The starting design was a 64-residue, three-helix minibinder against a bacterial DUF3052 family protein. All structures and binding effects described here were model predictions, so experiments might show something different.

Target sequence: MRPLTVPTSAAGPGRRAWEAGGRPGAAARVARAMSTSPTGPGLAYSVTPLVRKLGFAPGMRAVLLDAPEGFEALVGPLPEGVTVARRLGPGEDLVMAFVTSRAVLARRVVALRRAIAPAGMAWIAWPKRASGVATDVTEDVVREVALPAGLVDVKVCAIDATWSGLKLVVRRELR

Starting binder sequence: NRERDELARDVIEEIRRAARAGDKKYLVRIFEHFEDFFFDLDNEELRQEWKRLRRRYYPDYDFQ

A model of the two together, with the target as the first chain:
């Protein structure tokens, strides 16, 4: 197959230049999707419950560090047998730490790295830029601190209107 | 599904357009609005492109 054809080629730059972005009407469709009332079949978001997105599973030992007021209500009922503590202990399955400063982040990462089980996970939550909450923590800062500690980032998740979370697990060769 | 993939492609294109225009406020709004959508997206190729664009264009430095 030729990479270049007549100007109407799907692979050619001329097609993109003609469309000024390659997908006519995308701006309007995105604007519609960003509204609070999606319409039309196939435009609805799939909403996974937060408890599932965070990875809570039956029997887990979980720790919440500096969770904002209302977080437990936001997550809702936990799976059977999950225990929740507010201080780290050994062999934790899931640690969630809310941070707004790099200094706190650094201390938390050191501590949680020692505390989580080899197959465990950690979530670091920091304020979104749009929230207006003062912070020196960004997604890149979380990675900068966490990766040298032997963690790897897996996924980003919106926790609520204020907080984004980065899921971290122990690097495979260190388990 | 196919409809979610098409929305994902539209969002990715809109990010590219906003990046070319230097519209940082709009970029922030797009990235934050669609975090859950891309988290749940089955299409790995589109998820990876989302992550690449987010790493490049989502403001990650302190602006205090």
């Amino acid at each position: 197959m030729r990479p270049l054809t007549v100007p109407t080629s799907a692979a050619g730059p001329g097609r993109r230049a003609w469309e000024a972005g390659g997908r006519p009407g995308a701006a309007a469709r995105v604007a519609r999707a960003m509204s609070t009332s999606p319409t039309g079949p196939g435009l609805a978001y799939s909403v996974t419950p937060l408890v599932r997105k965070l990875g809570f599973a039956p029997g887990m030992r979980a720790v919440l560090l500096d969770a904002p007021e209302g977080f437990e209500a936001l997550v809702g009922p936990l799976p059977e047998g999950v225990t929740v503590a507010r201080r780290l202990g050994p062999g934790e399955d899931l640690v969630m730490a809310f941070v707004t400063s790099r200094a706190v982040l650094a201390r938390r990462v050191v501590a949680l790295r020692r505390a989580i089980a080899p197959a465990g996970m950690a979530w670091i939550a920091w304020p979104k830029r749009a929230s207006g909450v003062a912070t020196d923590v960004t997604e890149d800062v979380v990675r900068e601190v966490a990766l040298p500690a032997g963690l790897v980032d897996v996924k980003v998740c919106a926790i609520d209107a204020t907080w984004s979370g980065l899921k971290l697990v122990v690097r495979r060769e260190l388990r | 599904n196919r409809e979610r993939d098409e929305l994902a492609r539209d969002v990715i294109e809109e990010i590219r357009r906003a990046a070319r225009a230097g519209d940082k406020k709009y970029l922030v709004r797009i990235f934050e609005h669609f975090e859950d959508f891309f988290f749940d997206l089955d299409n790995e190729e589109l998820r990876q492109e989302w992550k690449r664009l987010r790493r490049r264009y989502y403001p990650d430095y302190d602006f205090q």

In the binder's first helix, Glu6 and Asp10 formed salt bridges with target Arg23, and Asp10 also paired with target Arg29. The second helix set Phe34 against target Val30, Ala33, Met34 and Tyr45, and Phe39 against target Lys53, Lys155 and Cys157. In the third helix, Arg54 paired with target Glu139, and the tail beyond it ran past target Arg129. This design was the first baseline.

Relative to the baseline, a mutant carrying Asp10→Glu, Arg29→Tyr and His33→Arg was predicted to bind worse. Asp10 had supplied salt bridges, while binder Arg29 and His33 had rested on target Met34, with His33 also hydrogen-bonding to the backbone of target Ala33. The mutant could not be placed reliably, so the responsible mutation remained unknown.

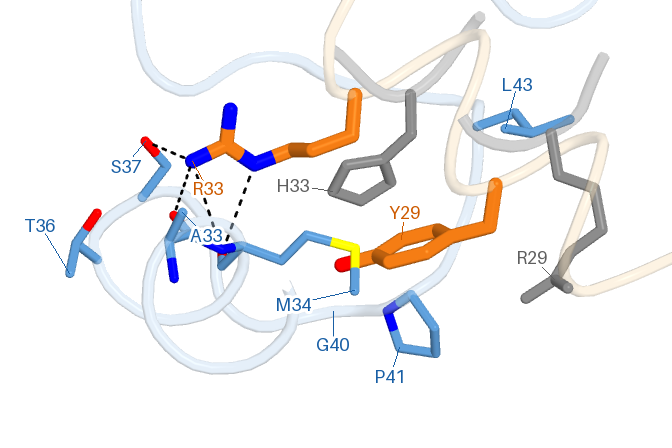
His33→Arg and Arg29→Tyr near target Ala33, Met34, Thr36 and Ser37, with old side chains gray, new ones orange and target residues blue. Each close-up shows one of several predicted models, with close polar atoms joined by dashes; only those that persist from model to model count as bonds in the text.

Once Ile30→Trp was made, the binder was expected to grip the target more loosely than the baseline did. This second-helix isoleucine had only grazed target Met34. The much larger indole may have crowded its surroundings, though no dependable pose emerged to confirm that.

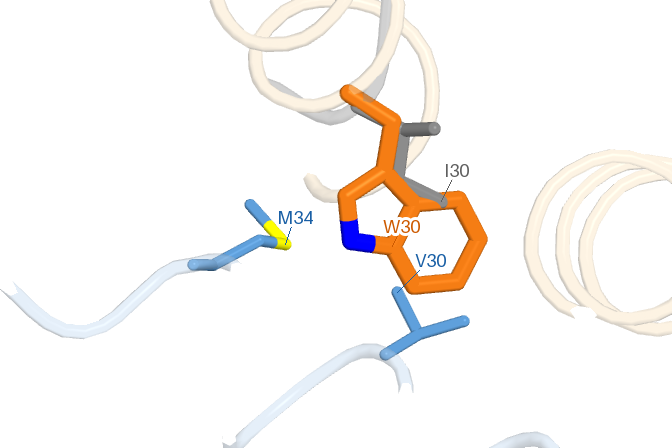
Ile30→Trp, overlaid on the earlier pose beside target Val30 and Met34.

With Glu14→Lys in place, predicted binding fell sharply. Glu14, in the first helix, had lain against target Ala27 and Val30. The lysine's placement was uncertain, but a positive charge plausibly suited this arginine-bearing stretch of the target poorly.

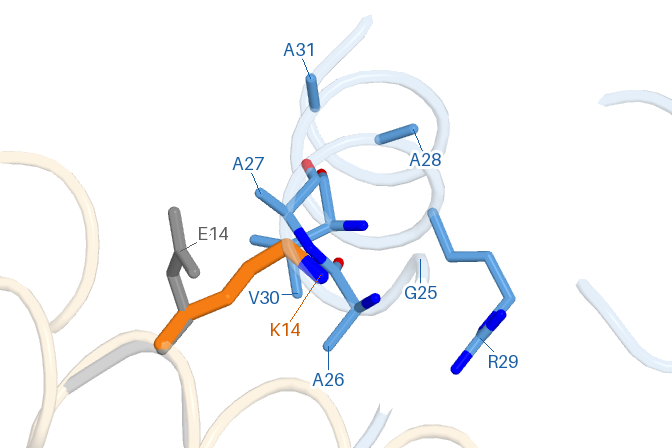
Glu14→Lys, overlaid on the earlier pose near target Ala26, Ala27, Arg29 and Val30.

The next mutant combined Glu13→Gln, Glu14→Arg and Asp60→Leu, and its modelled binding was diminished. Glu13 had touched target Arg23, and the backbone of Asp60, in the tail, had hydrogen-bonded to target Arg129. A positive charge at binder position 14 was again a suspect, but the pose was unresolved and the mutations could not be separated.

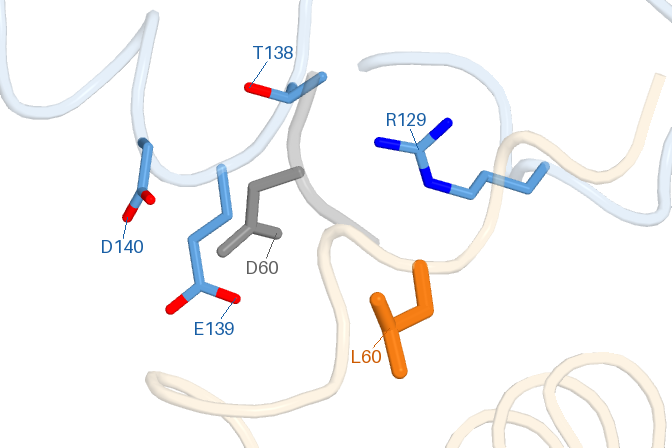
Asp60→Leu, overlaid on the earlier pose near target Arg129, Thr138, Glu139 and Asp140.

As for Leu7→Ile, Phe39→Trp and Asp62→Tyr, computed binding was essentially unaffected. Ile7 kept the leucine's contact with target Tyr45, Trp39 lay along target Val154, Lys155 and Val156, and Tyr62 reached target Thr135, whereas Asp62 had only brushed target Arg129. The binder shifted and lost first-helix contacts with target Arg23, so gains and losses may have cancelled.

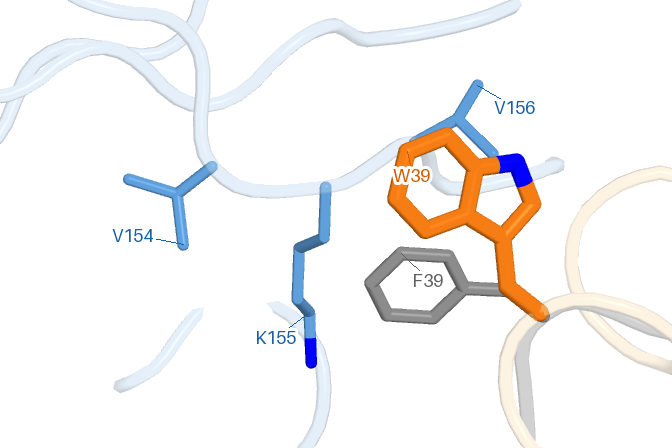
Phe39→Trp beside target Val154, Lys155 and Val156, with the old binder overlaid on the new pose.

Compared with the baseline, the mutant with Asp10→Ile, Glu32→Tyr and Phe63→Glu was predicted to bind far worse. Isoleucine could not keep Asp10's salt bridges. Binder Glu32 had contacted target Lys128 and the backbone of Arg129, and binder Phe63 had leaned on that same arginine. With no trustworthy pose, any of these changes could have been responsible.

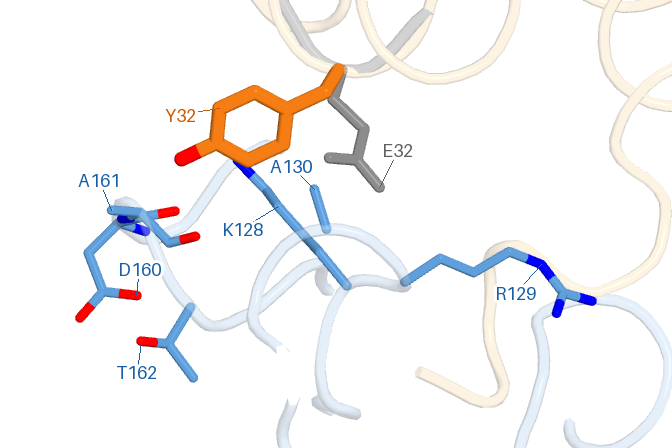
Glu32→Tyr, overlaid on the earlier pose near target Lys128, Arg129 and Ala130.

After Pro59→Tyr, the binder was expected to hold on about as tightly as the baseline. The tail proline had touched target Arg129 and bonded to it through its backbone. The tyrosine instead met target Glu139 with a hydrogen bond, and binder Arg55 gained a salt bridge to target Asp140. The exchange appeared roughly even.

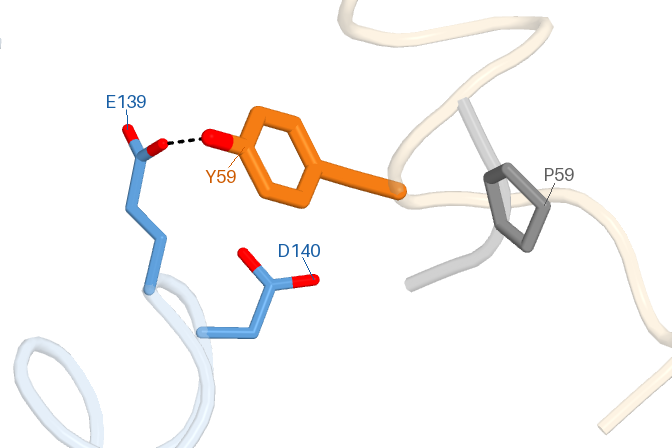
Pro59→Tyr near target Glu139 and Asp140, with the old binder overlaid on the new pose.

With Phe39→His, Tyr58→Gly and Asp62→Tyr in place, modelled binding fell. Binder Tyr58 and Asp62 had scarcely reached the target, whereas Phe39 had been well seated. The smaller, more polar histidine may have filled that site poorly, or glycine may have loosened the tail, but the new contacts were too uncertain to tell.

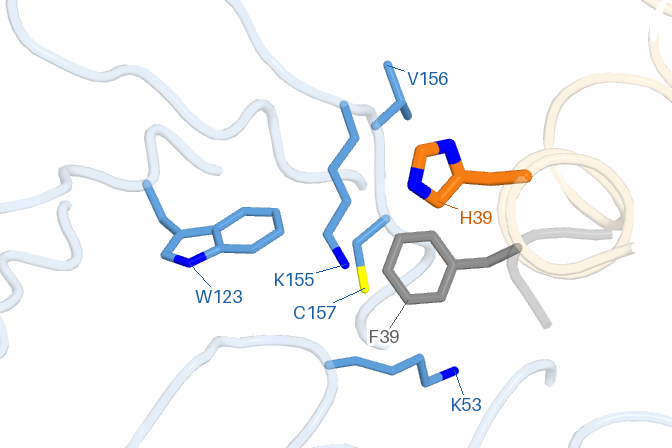
Phe39→His among target Lys53, Trp123, Lys155, Val156 and Cys157.

Arg29→Tyr, Phe34→Ile and Tyr58→Asn were examined together, and they diminished predicted binding. Binder Phe34 had covered a hydrophobic patch that included target Met34, which binder Arg29 also touched. Isoleucine might have covered it less fully, although the mutant gave no reliable pose and that mutation was never tried alone.

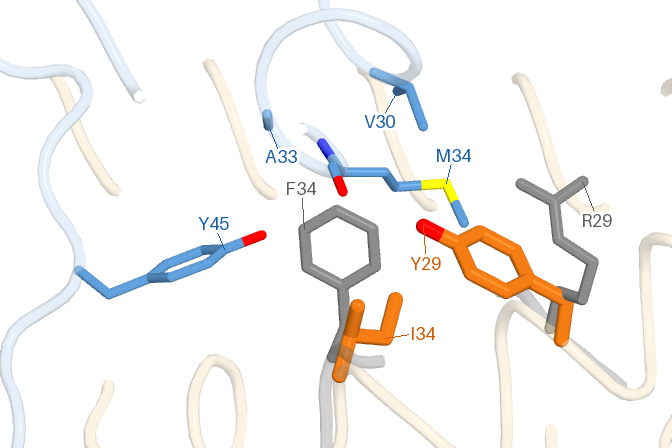
Phe34→Ile and Arg29→Tyr, overlaid on the earlier pose near target Val30, Ala33, Met34 and Tyr45.

In the case of Arg9→Leu, computed binding was about the same. Both side chains rested against target Arg23, suggesting that this first-helix contact did not need a charge. The pose shifted, and binder Glu32 left target Lys128 without evident cost.

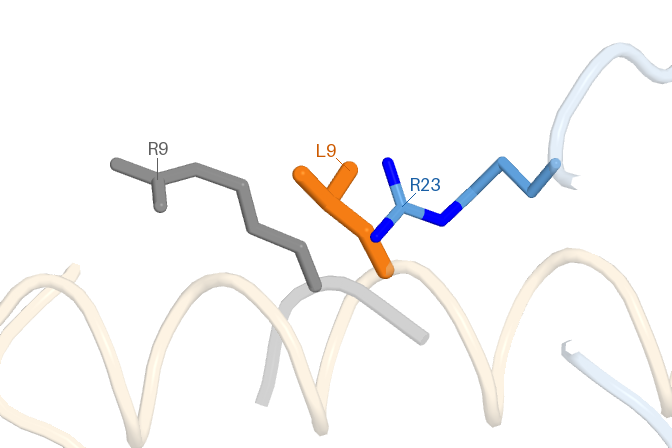
Arg9→Leu beside target Arg23.

Relative to the baseline, still the starting design, Lys51→Tyr was predicted to bind far better. The third-helix lysine had only skimmed target Val154. The tyrosine lay against target Lys155 and Val156 and hydrogen-bonded to the Val156 backbone, so a broad ring with a polar tip seemed to suit this strand. As the binder shifted, its Phe39 backbone bonded to target Lys155 and its Arg47 to the backbone of target Val154, though its Phe37 left target Tyr45. This mutant became the baseline.

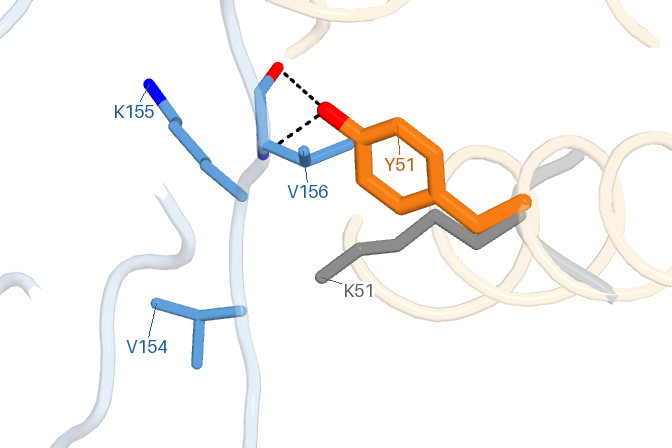
Lys51→Tyr beside target Val154, Lys155 and Val156, with the old binder overlaid on the new pose.

Once Ala21→Arg, His33→Arg and Trp50→Phe were added, the binder was expected to grip more tightly than the baseline. Arg33 kept the histidine's contacts with target Met34 and Ser37 and added hydrogen bonds to target Thr36 and the Ala33 backbone, although some first-helix contacts with target Arg23 disappeared. Binder positions 21 and 50 had no lasting target contact before or after. Arginine's reach at position 33 was therefore a plausible cause, but it was not isolated, and it had earlier appeared in a losing combination. All three mutations were carried forward.

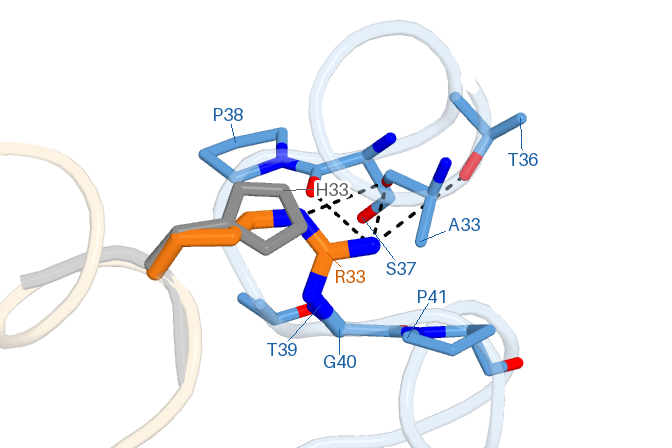
His33→Arg near target Ala33, Thr36 and Ser37.

With Arg33→Thr, Gln48→Val and Asp60→Gln in place, predicted binding dropped steeply. Thr33 still touched target Met34 but lacked the arginine's hydrogen bonds, and Val48 lost the glutamine's bond to the backbone of target Val154. Gln60 traded a salt bridge with target Arg129 for hydrogen bonds around target Thr138, Glu139 and Asp140. The new contacts in this shifted pose apparently did not repay the losses.

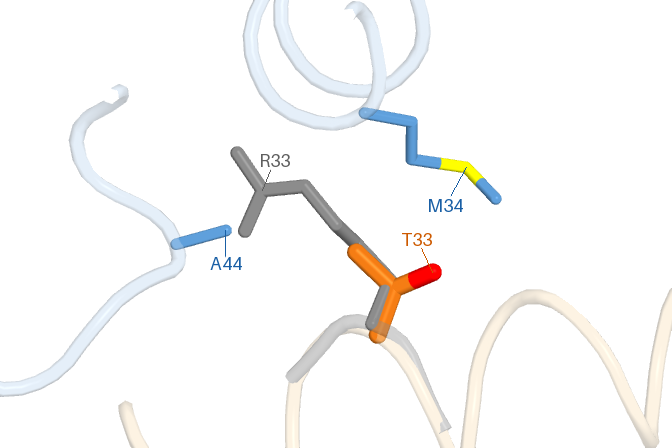
Arg33→Thr near target Met34 and Ala44, with the old binder overlaid on the new pose.

Glu13→Arg was examined next and left modelled binding about level. The glutamate had by then only brushed target Ala26. The arginine sat near target Arg29, where the like charge seemed tolerable, perhaps because the position lay at the interface's edge.

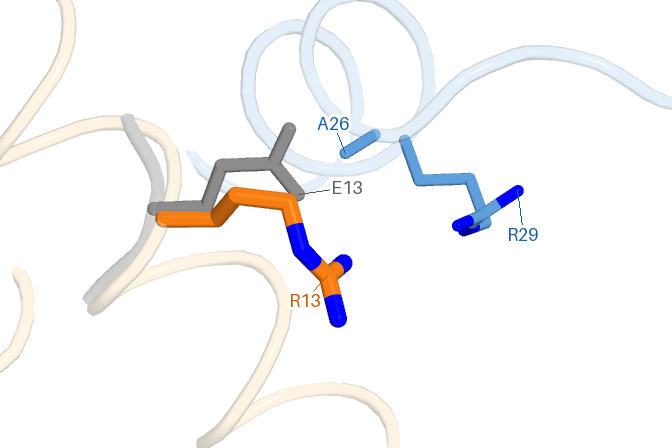
Glu13→Arg near target Ala26 and Arg29.

As for Asp10→Ile, Phe39→Asp and Arg47→Asp, computed binding suffered greatly. Ile10 lost the salt bridge to target Arg29. Both new aspartates paired with target Lys155, and Asp39 also with target Lys53, but the ring's contacts with target Trp123, Val156 and Cys157 vanished. The binder shifted, and its positions 47, 48 and 51 lost their hydrogen bonds to the strand backbone. Matching charges seemed a poor substitute for that close fit.

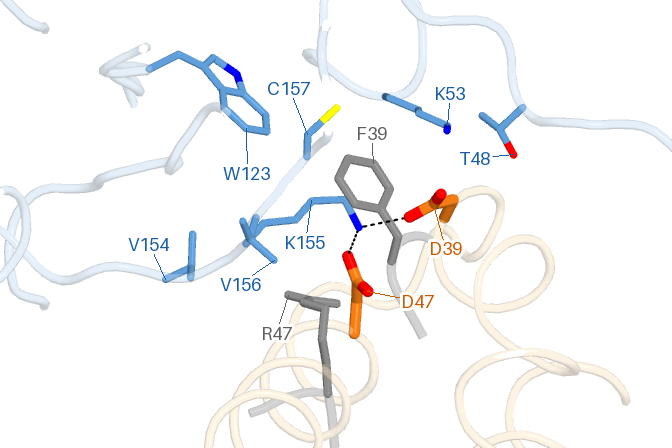
Phe39→Asp and Arg47→Asp near target Thr48, Lys53, Trp123 and Lys155.

Against the baseline, Asp62→Met was predicted to bind far worse. Asp62 had come to rest on target Lys128 and hydrogen-bond to the backbone of target Arg129 and Ala130. Methionine found no stable contact, and the pose shifted. Replacing this aspartate had been tolerated in an earlier combination, perhaps because it was then hardly engaged.

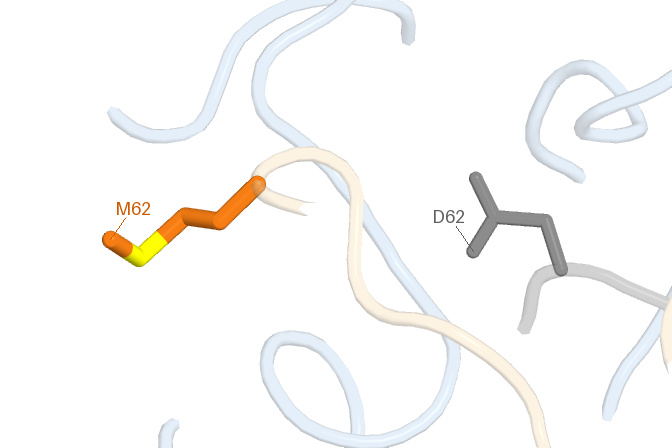
Asp62→Met, with the old binder overlaid on the new pose and no target residue near enough to draw.

Once Glu14→Ala, Arg55→Ile and Phe63→Leu were made, the binder was expected to hold far more loosely than the baseline. Ala14 still touched target Val30 but lost Ala27, Ile55 largely withdrew from target Glu139 and Arg143, and Leu63 gave up contacts with target Val156 and Cys157 and a backbone hydrogen bond to target Lys128. Each side chain was smaller, so lost coverage was a plausible shared cause.

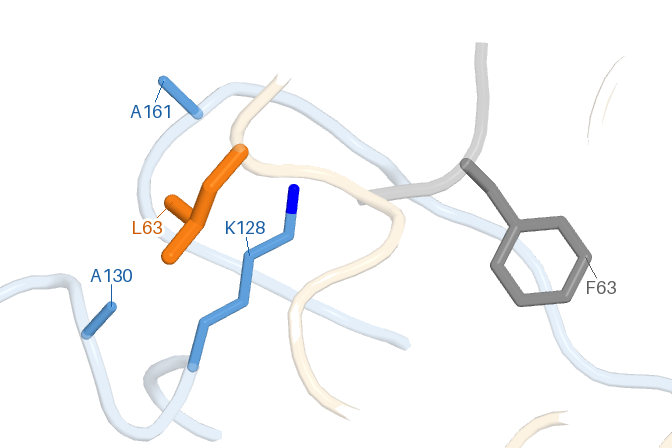
Phe63→Leu near target Lys128, Ala130 and Ala161, with the old binder overlaid on the new pose.

The best design overall carried Ala21→Arg, His33→Arg, Trp50→Phe and Lys51→Tyr. It was predicted to bind far better than the start, with a confidently modelled interface.

Final binder sequence: NRERDELARDVIEEIRRAARRGDKKYLVRIFERFEDFFFDLDNEELRQEFYRLRRRYYPDYDFQ

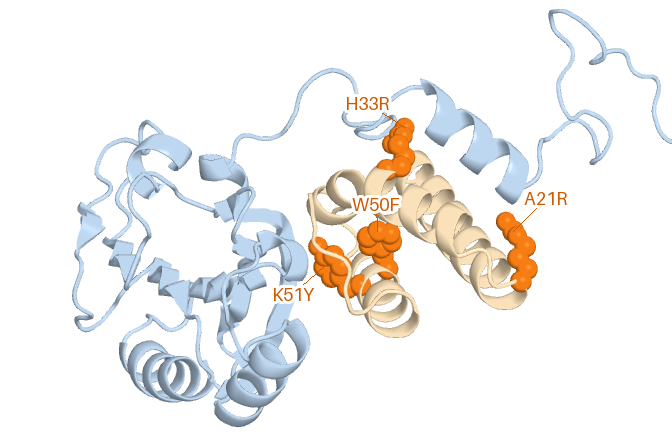
The final complex, with the target pale blue, the binder pale orange and side chains that differ from the start as orange spheres.

The predictions favored a binder that fitted closely along the target strand from Val154 to Cys157. The clearest gain came from tyrosine at binder position 51, accompanied by a large aromatic ring at 39 and by Arg47 and Gln48 bonding to the strand's backbone. In the binder's tail, the final pose favored aspartate at 62, a short hydrogen-bond acceptor facing the backbone of target Arg129 and Ala130. Combined mutants gave less direct support for binder Arg33 and Phe34 over target Met34, acids at binder positions 10 and 60 opposite target arginines, and the large side chains of binder Arg55 and Phe63.

The models disfavored a positive charge in place of binder Glu14, tryptophan at binder position 30, and combinations that shrank well-seated side chains or traded aromatic contacts and bonds to the target backbone for extra salt bridges.